The bacterial flagellar chaperone FliS, here from Clostridia, poses a mixed chemical problem. Its helical site sets leucine, methionine and tyrosine side chains among acidic and basic ones, so a binder must cover greasy surface while accommodating charge.

Target sequence: MNNSYRAYMQSQVMTAPKEKLVIMMYDGILRFARGAKEACLRNDIEEANRNLIKAQSIVGELMGSLNFEAGDIAKSLFLLYDYMHRRLIEANVKKDPEIIEEVCGMAAELKEAWQQSLKALKEAPTEADAGG

Starting nanobody: QVQLVESGGGLVQPGGSLRLSCVASGFTFELVIMNWFRQAPGKEREFVAGVLNDIPFTYYADSVKGRFTVSRDDAKNTVYLQMNSLKPEDTGVYYCKRTDLLRNTDLWGQGTQVTVSS

Computed backbone of the complex, before any changes:
Amino acid sequence: MNNSYRAYMQSQVMTAPKEKLVIMMYDGILRFARGAKEACLRNDIEEANRNLIKAQSIVGELMGSLNFEAGDIAKSLFLLYDYMHRRLIEANVKKDPEIIEEVCGMAAELKEAWQQSLKALKEAPTEADAGG
Amino acid sequence: QVQLVESGGGLVQPGGSLRLSCVASGFTFELVIMNWFRQAPGKEREFVAGVLNDIPFTYYADSVKGRFTVSRDDAKNTVYLQMNSLKPEDTGVYYCKRTDLLRNTDLWGQGTQVTVSS
């Protein structure tokens, strides 16, 4: 797990109630992207389109909510989300399940890192532990 | 001119390990995604794993999660794919792909053959 990425996610959690929203957004991307992959594999074009548009919309919301006061990592995350957004558009044009799997991998890692950041905050070490 | 050269493929028994390398030349280190894809005989090319160059953020296809590890060495301009617990299903030609996030351009390597046979 990348330490600067984890530090950024912990910084976003410190601004309170966003923690549930961000996890819901990654879960939404995963749910709709996986639904779209299944639809592509069974050649259900309309269902694939509906799910991919929903996944794209969630990625767009993530891009709009970035805190650029957090420095260069926010720029890198913006470009990562922009890439995910463009890949989802291309996946929808091509109905390509391999592109969807790529975005699922990214979303799953983002969700896991966010969850680890929340876990670390709730389990914040005592002063003795942090002093090490 | 940017070029990608994969290496490290070969023949290995099930349960074995291989380490693939993708060496890049002629590109900047900024804001690049490096992805691994594979193509089995008679199948379409599929995503395996990737890393964002500026932030070492790694991600994986479900089929390889826990067995494969992507890493990079920015000083050598190289991305690695460590493949452990290999299965016959992992057989294929492995390609690395570079995506420049600022220019929105893609570049593919030539591929390296991995064969897992029992």

Numbering runs sequentially along each chain, without an antibody scheme. All structures and binding changes here are computed predictions, and none has been observed. Each round makes swaps in the template, the best binder so far.

## Round 1

Problem: Should F57Y with N104S bind worse than the template?

Solution: Yes, far worse, by prediction. In the template, CDR2's F57 rests against target Y5, L80, E109 and L110, while CDR3's N104 hydrogen-bonds to target R86. The variant has no reliable pose. An added hydroxyl may suit the leucines poorly, or serine may fall short of R86.

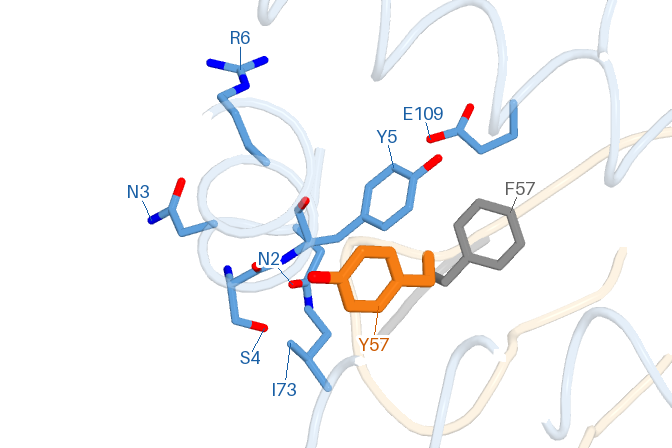
F57Y is overlaid on the earlier pose near target Y5, I73 and E109, with the old side chain gray, the new orange and target residues blue. In every panel, a dashed line is a polar contact in that particular model; the discussion ignores those that don't recur across predictions.

## Round 2

Problem: Should I33L and N35V go into the template?

Solution: No; they seem to undermine predicted binding severely. In CDR1, I33 touches target Y83 and N35 hydrogen-bonds to target E102. Valine cannot make that bond, which may explain why the variant finds no convincing pose.

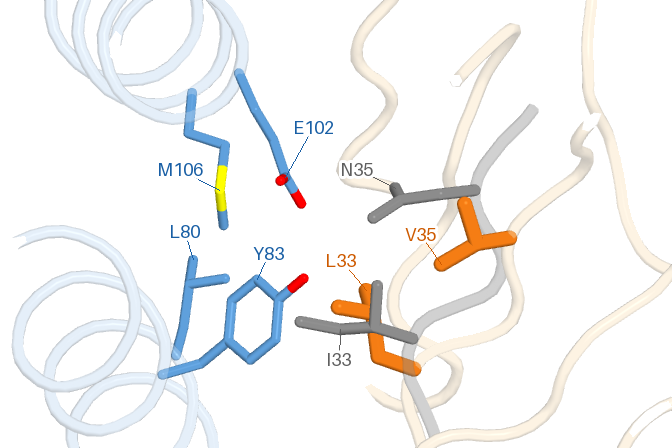
I33L and N35V appear with target L80, Y83, E102 and M106.

## Round 3

Problem: Hypothetically, would F57L with L102V make binding worse or better?

Solution: Worse, in the model, and the pose changes. L57 gives up the ring's broad contact and only grazes target E109. In CDR3, V102 loses leucine's hold on target L79. Both smaller side chains plausibly leave greasy surface uncovered.

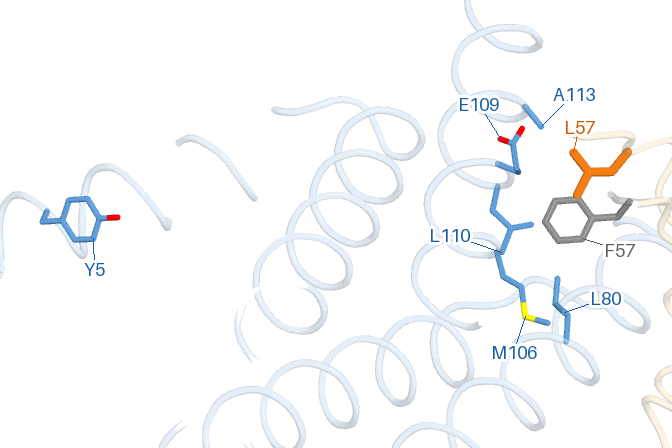
F57L appears with target Y5, L80, E109 and L110.

## Round 4

Problem: Is T99S with L102W expected to weaken binding?

Solution: Yes, greatly, and no trustworthy pose emerges. The template's CDR3 puts T99 against target Y83 and L102 against target L79. Serine removes a methyl group and tryptophan adds considerable bulk, so either could spoil the fit.

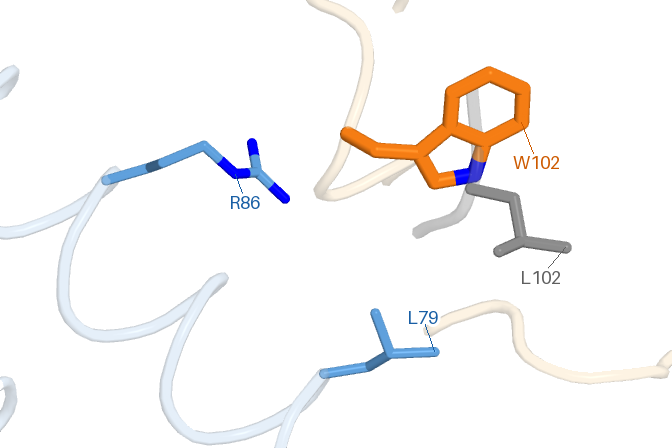
L102W is overlaid on the earlier pose near target L79 and R86.

## Round 5

Problem: Do L31F and Y59L belong in the template?

Solution: No; predicted binding falls sharply. CDR1's L31 normally meets target L79, and CDR2's Y59 lies over target G105 and M106. Glycine leaves room for a flat ring, which leucine may fill poorly, but the variant's pose is too uncertain to tell.

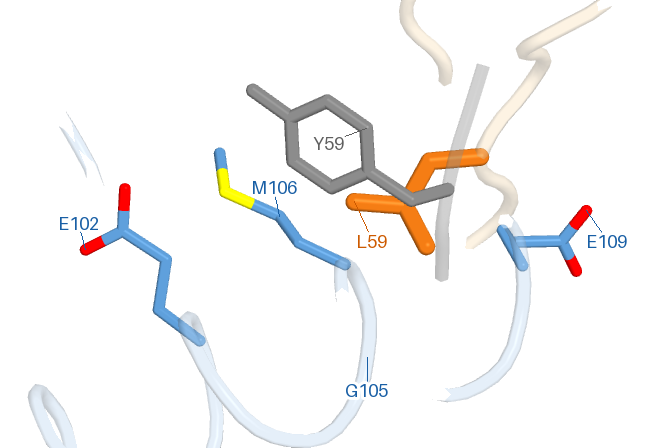
Y59L appears with target E102, G105, M106 and E109.

## Round 6

Problem: Would N35E with Y59P hurt or help?

Solution: It is predicted to hurt badly, leaving no dependable pose. Glutamate puts a negative charge where N35 bonded to the acidic target E102. Proline removes the ring over target G105 and M106 and may also distort the binder's backbone.

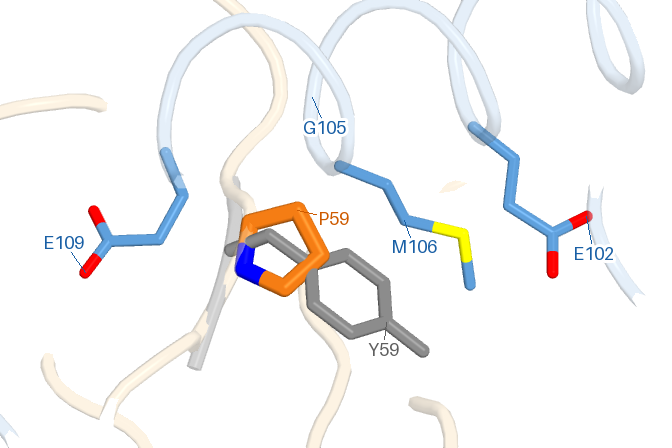
Y59P is overlaid on the earlier pose near target G105 and M106.

## Round 7

Problem: Should P56A with F57E bind less well than the template?

Solution: Yes, the computed loss is large, and the pose becomes unreliable. Alanine replaces a rigid CDR2 proline that touches target N2. Glutamate brings charge to F57's place beside target L80, L110 and E109, probably a poor match for both the leucines and the acid.

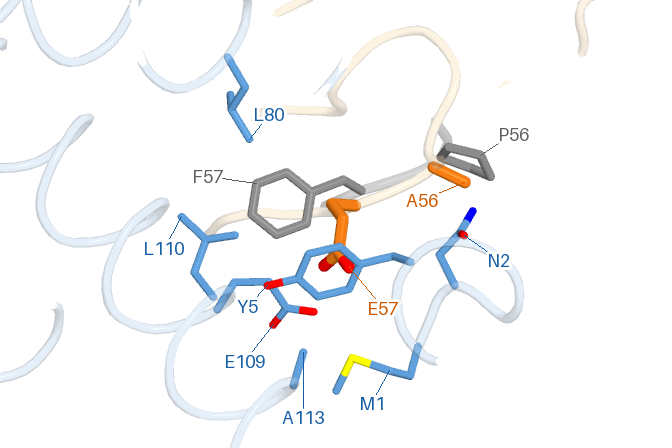
P56A and F57E are overlaid on the earlier pose near target N2, L80, E109 and L110.

## Round 8

Problem: Are K97Y and N104E worth adopting?

Solution: No; modelled binding is much weaker. On paper, tyrosine relieves the repulsion between CDR3's K97 and target R87, and glutamate could pair with target R86 where N104 made a hydrogen bond. Yet no credible pose forms, and the old contacts do not explain why.

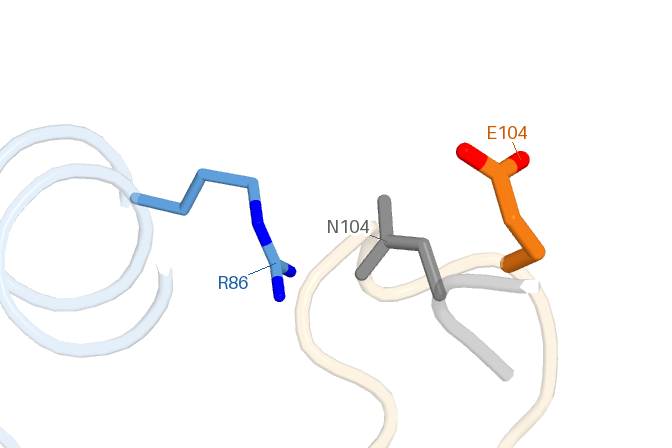
N104E is overlaid on the earlier pose near target R86.

## Round 9

Problem: Would L31Y with I33L make the binder worse or better?

Solution: Better, by prediction, and this becomes the template. Y31 keeps the contact with target L79 and extends to K75, while L33 keeps target Y83 and adds M106. The wider coverage seems to outweigh a lost hydrogen bond between binder D54 and target S76. Since I33L is tolerated here, suspicion for round 2 falls on N35V.

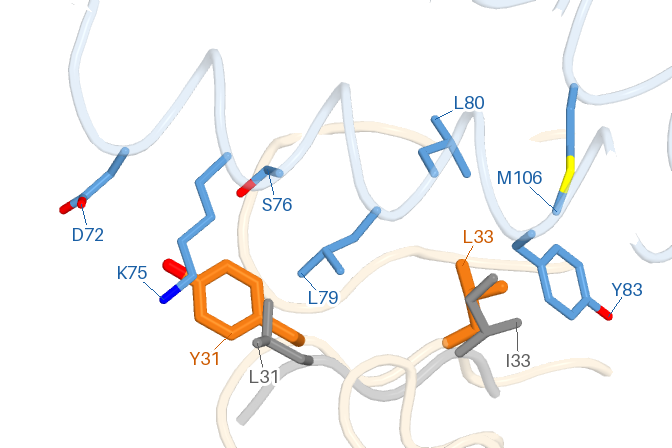
L31Y and I33L appear with target K75, L79, Y83 and M106.

## Round 10

Problem: Is T58S with Y59D expected to bind worse than the new template?

Solution: Yes, much worse, with no settled pose. CDR2's T58 only brushes target E109, so Y59D is the likelier cause. It trades the ring over target G105 and M106 for a short acid near target glutamates.

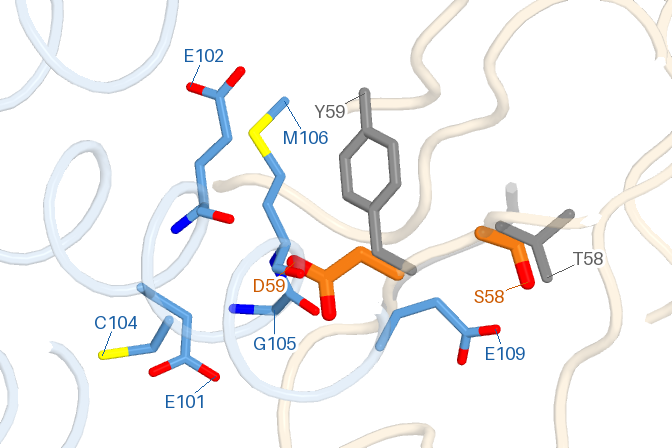
T58S and Y59D are overlaid on the earlier pose near target E102, G105, M106 and E109.

## Round 11

Problem: Should E30D and T99I be carried forward?

Solution: They are optional; predicted binding seems unaffected, and the template stays as it is. CDR1 position 30 makes no lasting target contact with either acid. I99 rests on target Y83 just as threonine does, suggesting that the hydroxyl is dispensable.

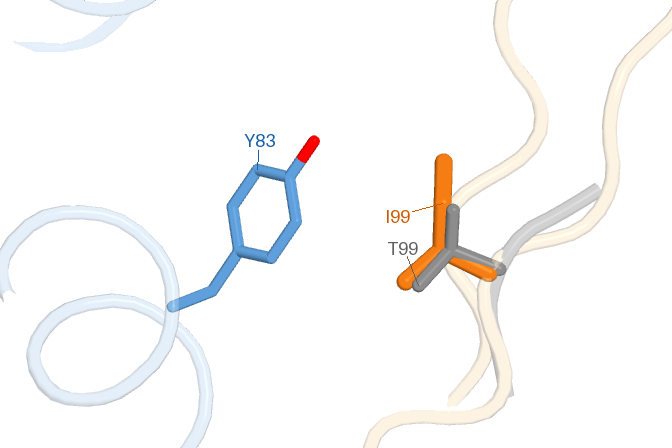
T99I appears with target Y83.

## Round 12

Problem: Would F29S with Y31I weaken or strengthen binding?

Solution: The model says strengthen, so both swaps join the template. CDR1 position 29 stays off the target. I31 holds target L79 but lets go of K75, and binder L33 loses target M106, while binder D54 regains its hydrogen bond to target S76. That bond may help, but the contacts do not clearly account for the gain.

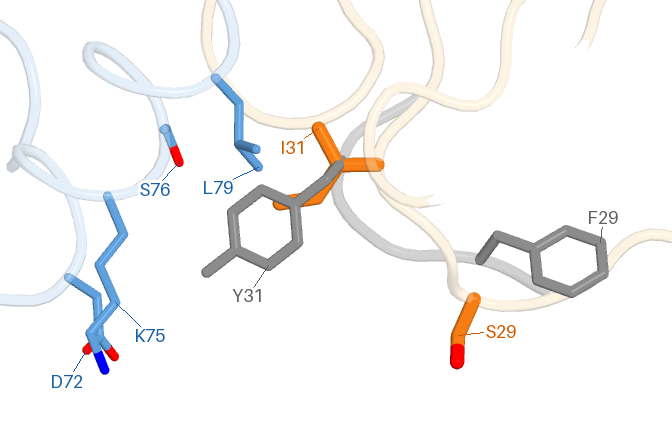
F29S and Y31I appear with target K75, S76 and L79.

## Round 13

Problem: Should F57W with L101H bind worse than this template?

Solution: Yes, far worse in the prediction, which offers no firm pose. F57 now sits among target L80, M106, E109 and L110, where tryptophan may be too large. In CDR3, the more polar histidine replaces a leucine spanning target L79 and Y83.

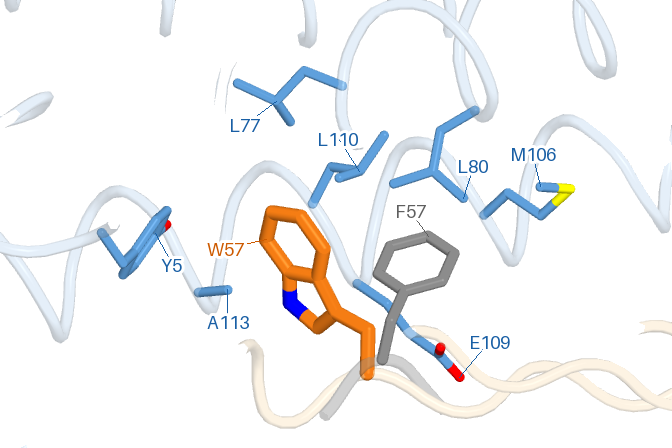
F57W appears with target L80, M106, E109 and L110.

## Round 14

Problem: Should the template take up F57G and N104G?

Solution: No; they cut expected binding heavily. Without side chains, G57 merely skims target E109, and G104 skims target R86 with the hydrogen bond gone. Binder L101 also loses target L79. New contacts from binder L33 to target M106 and from binder I55 to target L80 evidently fail to compensate.

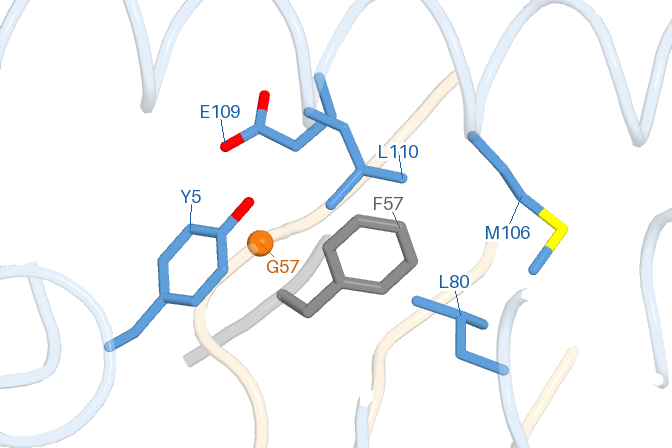
F57G appears with target L80, M106, E109 and L110.

## Round 15

Problem: Hypothetically, would L102E with N104R make binding worse or better?

Solution: Better, as modelled, and the pair enters the template. Binder E102 still lies against target L79 and adds a salt bridge to target K75. R104 gives up the hydrogen bond to target R86 but stays against it, despite their like charges, and forms a salt bridge with target D82. Both long side chains seem to combine packing with charge pairing, though neither is tested alone.

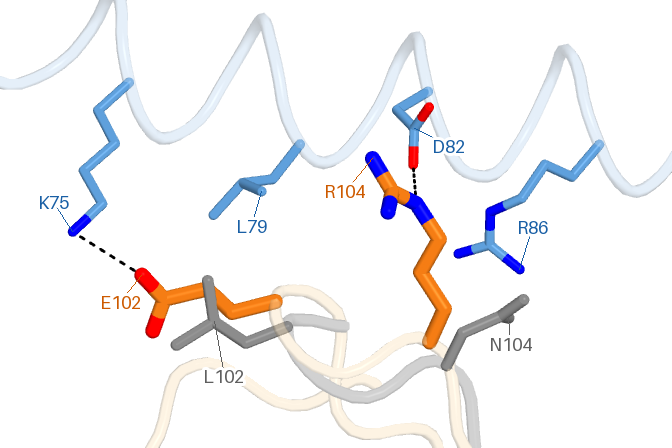
L102E and N104R appear with target K75, L79, D82 and R86.

## Round 16

Problem: Are L33R and I55R expected to weaken binding?

Solution: Yes, drastically, and no pose is assigned with confidence. L33 contacts target Y83, and CDR2's I55 contacts target S76. Arginine probably brings too much length and charge to one or both of these uncharged contacts.

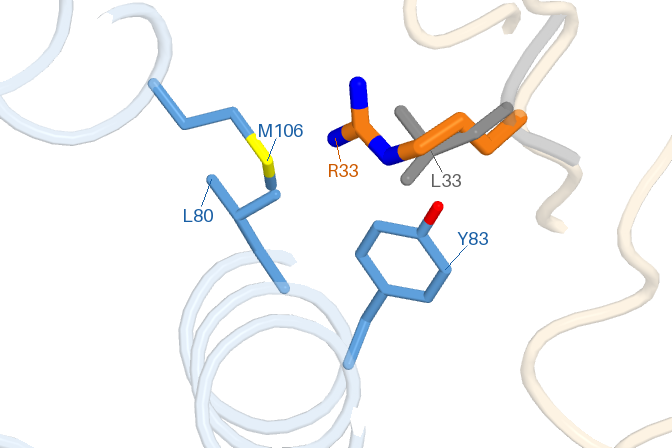
L33R appears with target L80, Y83 and M106.

## What the target wants

The best design is the template from round 15, carrying F29S, L31I, I33L, L102E and N104R. It is predicted to bind far better than the start, with a confidently modelled interface.

Final sequence: QVQLVESGGGLVQPGGSLRLSCVASGFTSEIVLMNWFRQAPGKEREFVAGVLNDIPFTYYADSVKGRFTVSRDDAKNTVYLQMNSLKPEDTGVYYCKRTDLERRTDLWGQGTQVTVSS

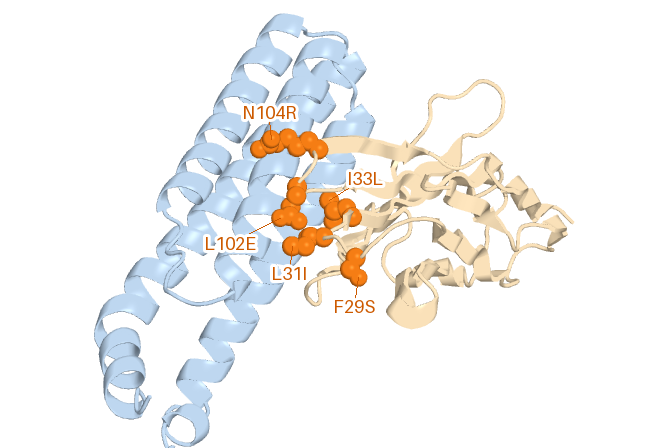
The whole final complex shows the target in pale blue and the binder in pale orange, with side chains changed from the start as orange spheres.

The predictions favor a hydrophobic center. Binder I31, L33, L52 and L101 cover target L79, L80 and Y83, with threonine or isoleucine at 99 also meeting Y83. Binder F57 belongs against target L80, M106 and L110, and binder Y59 over target G105 and M106. Every variant replacing either ring fares worse, although each also carries a second swap.

Around that center, the predictions favor matched polar partners: binder N35 with target E102, binder D54 with target S76, binder E102 with target K75, and binder R104 with target D82. They argue against charges in the greasy center, acids beside the target's glutamates, and shrinking side chains that carry the interface.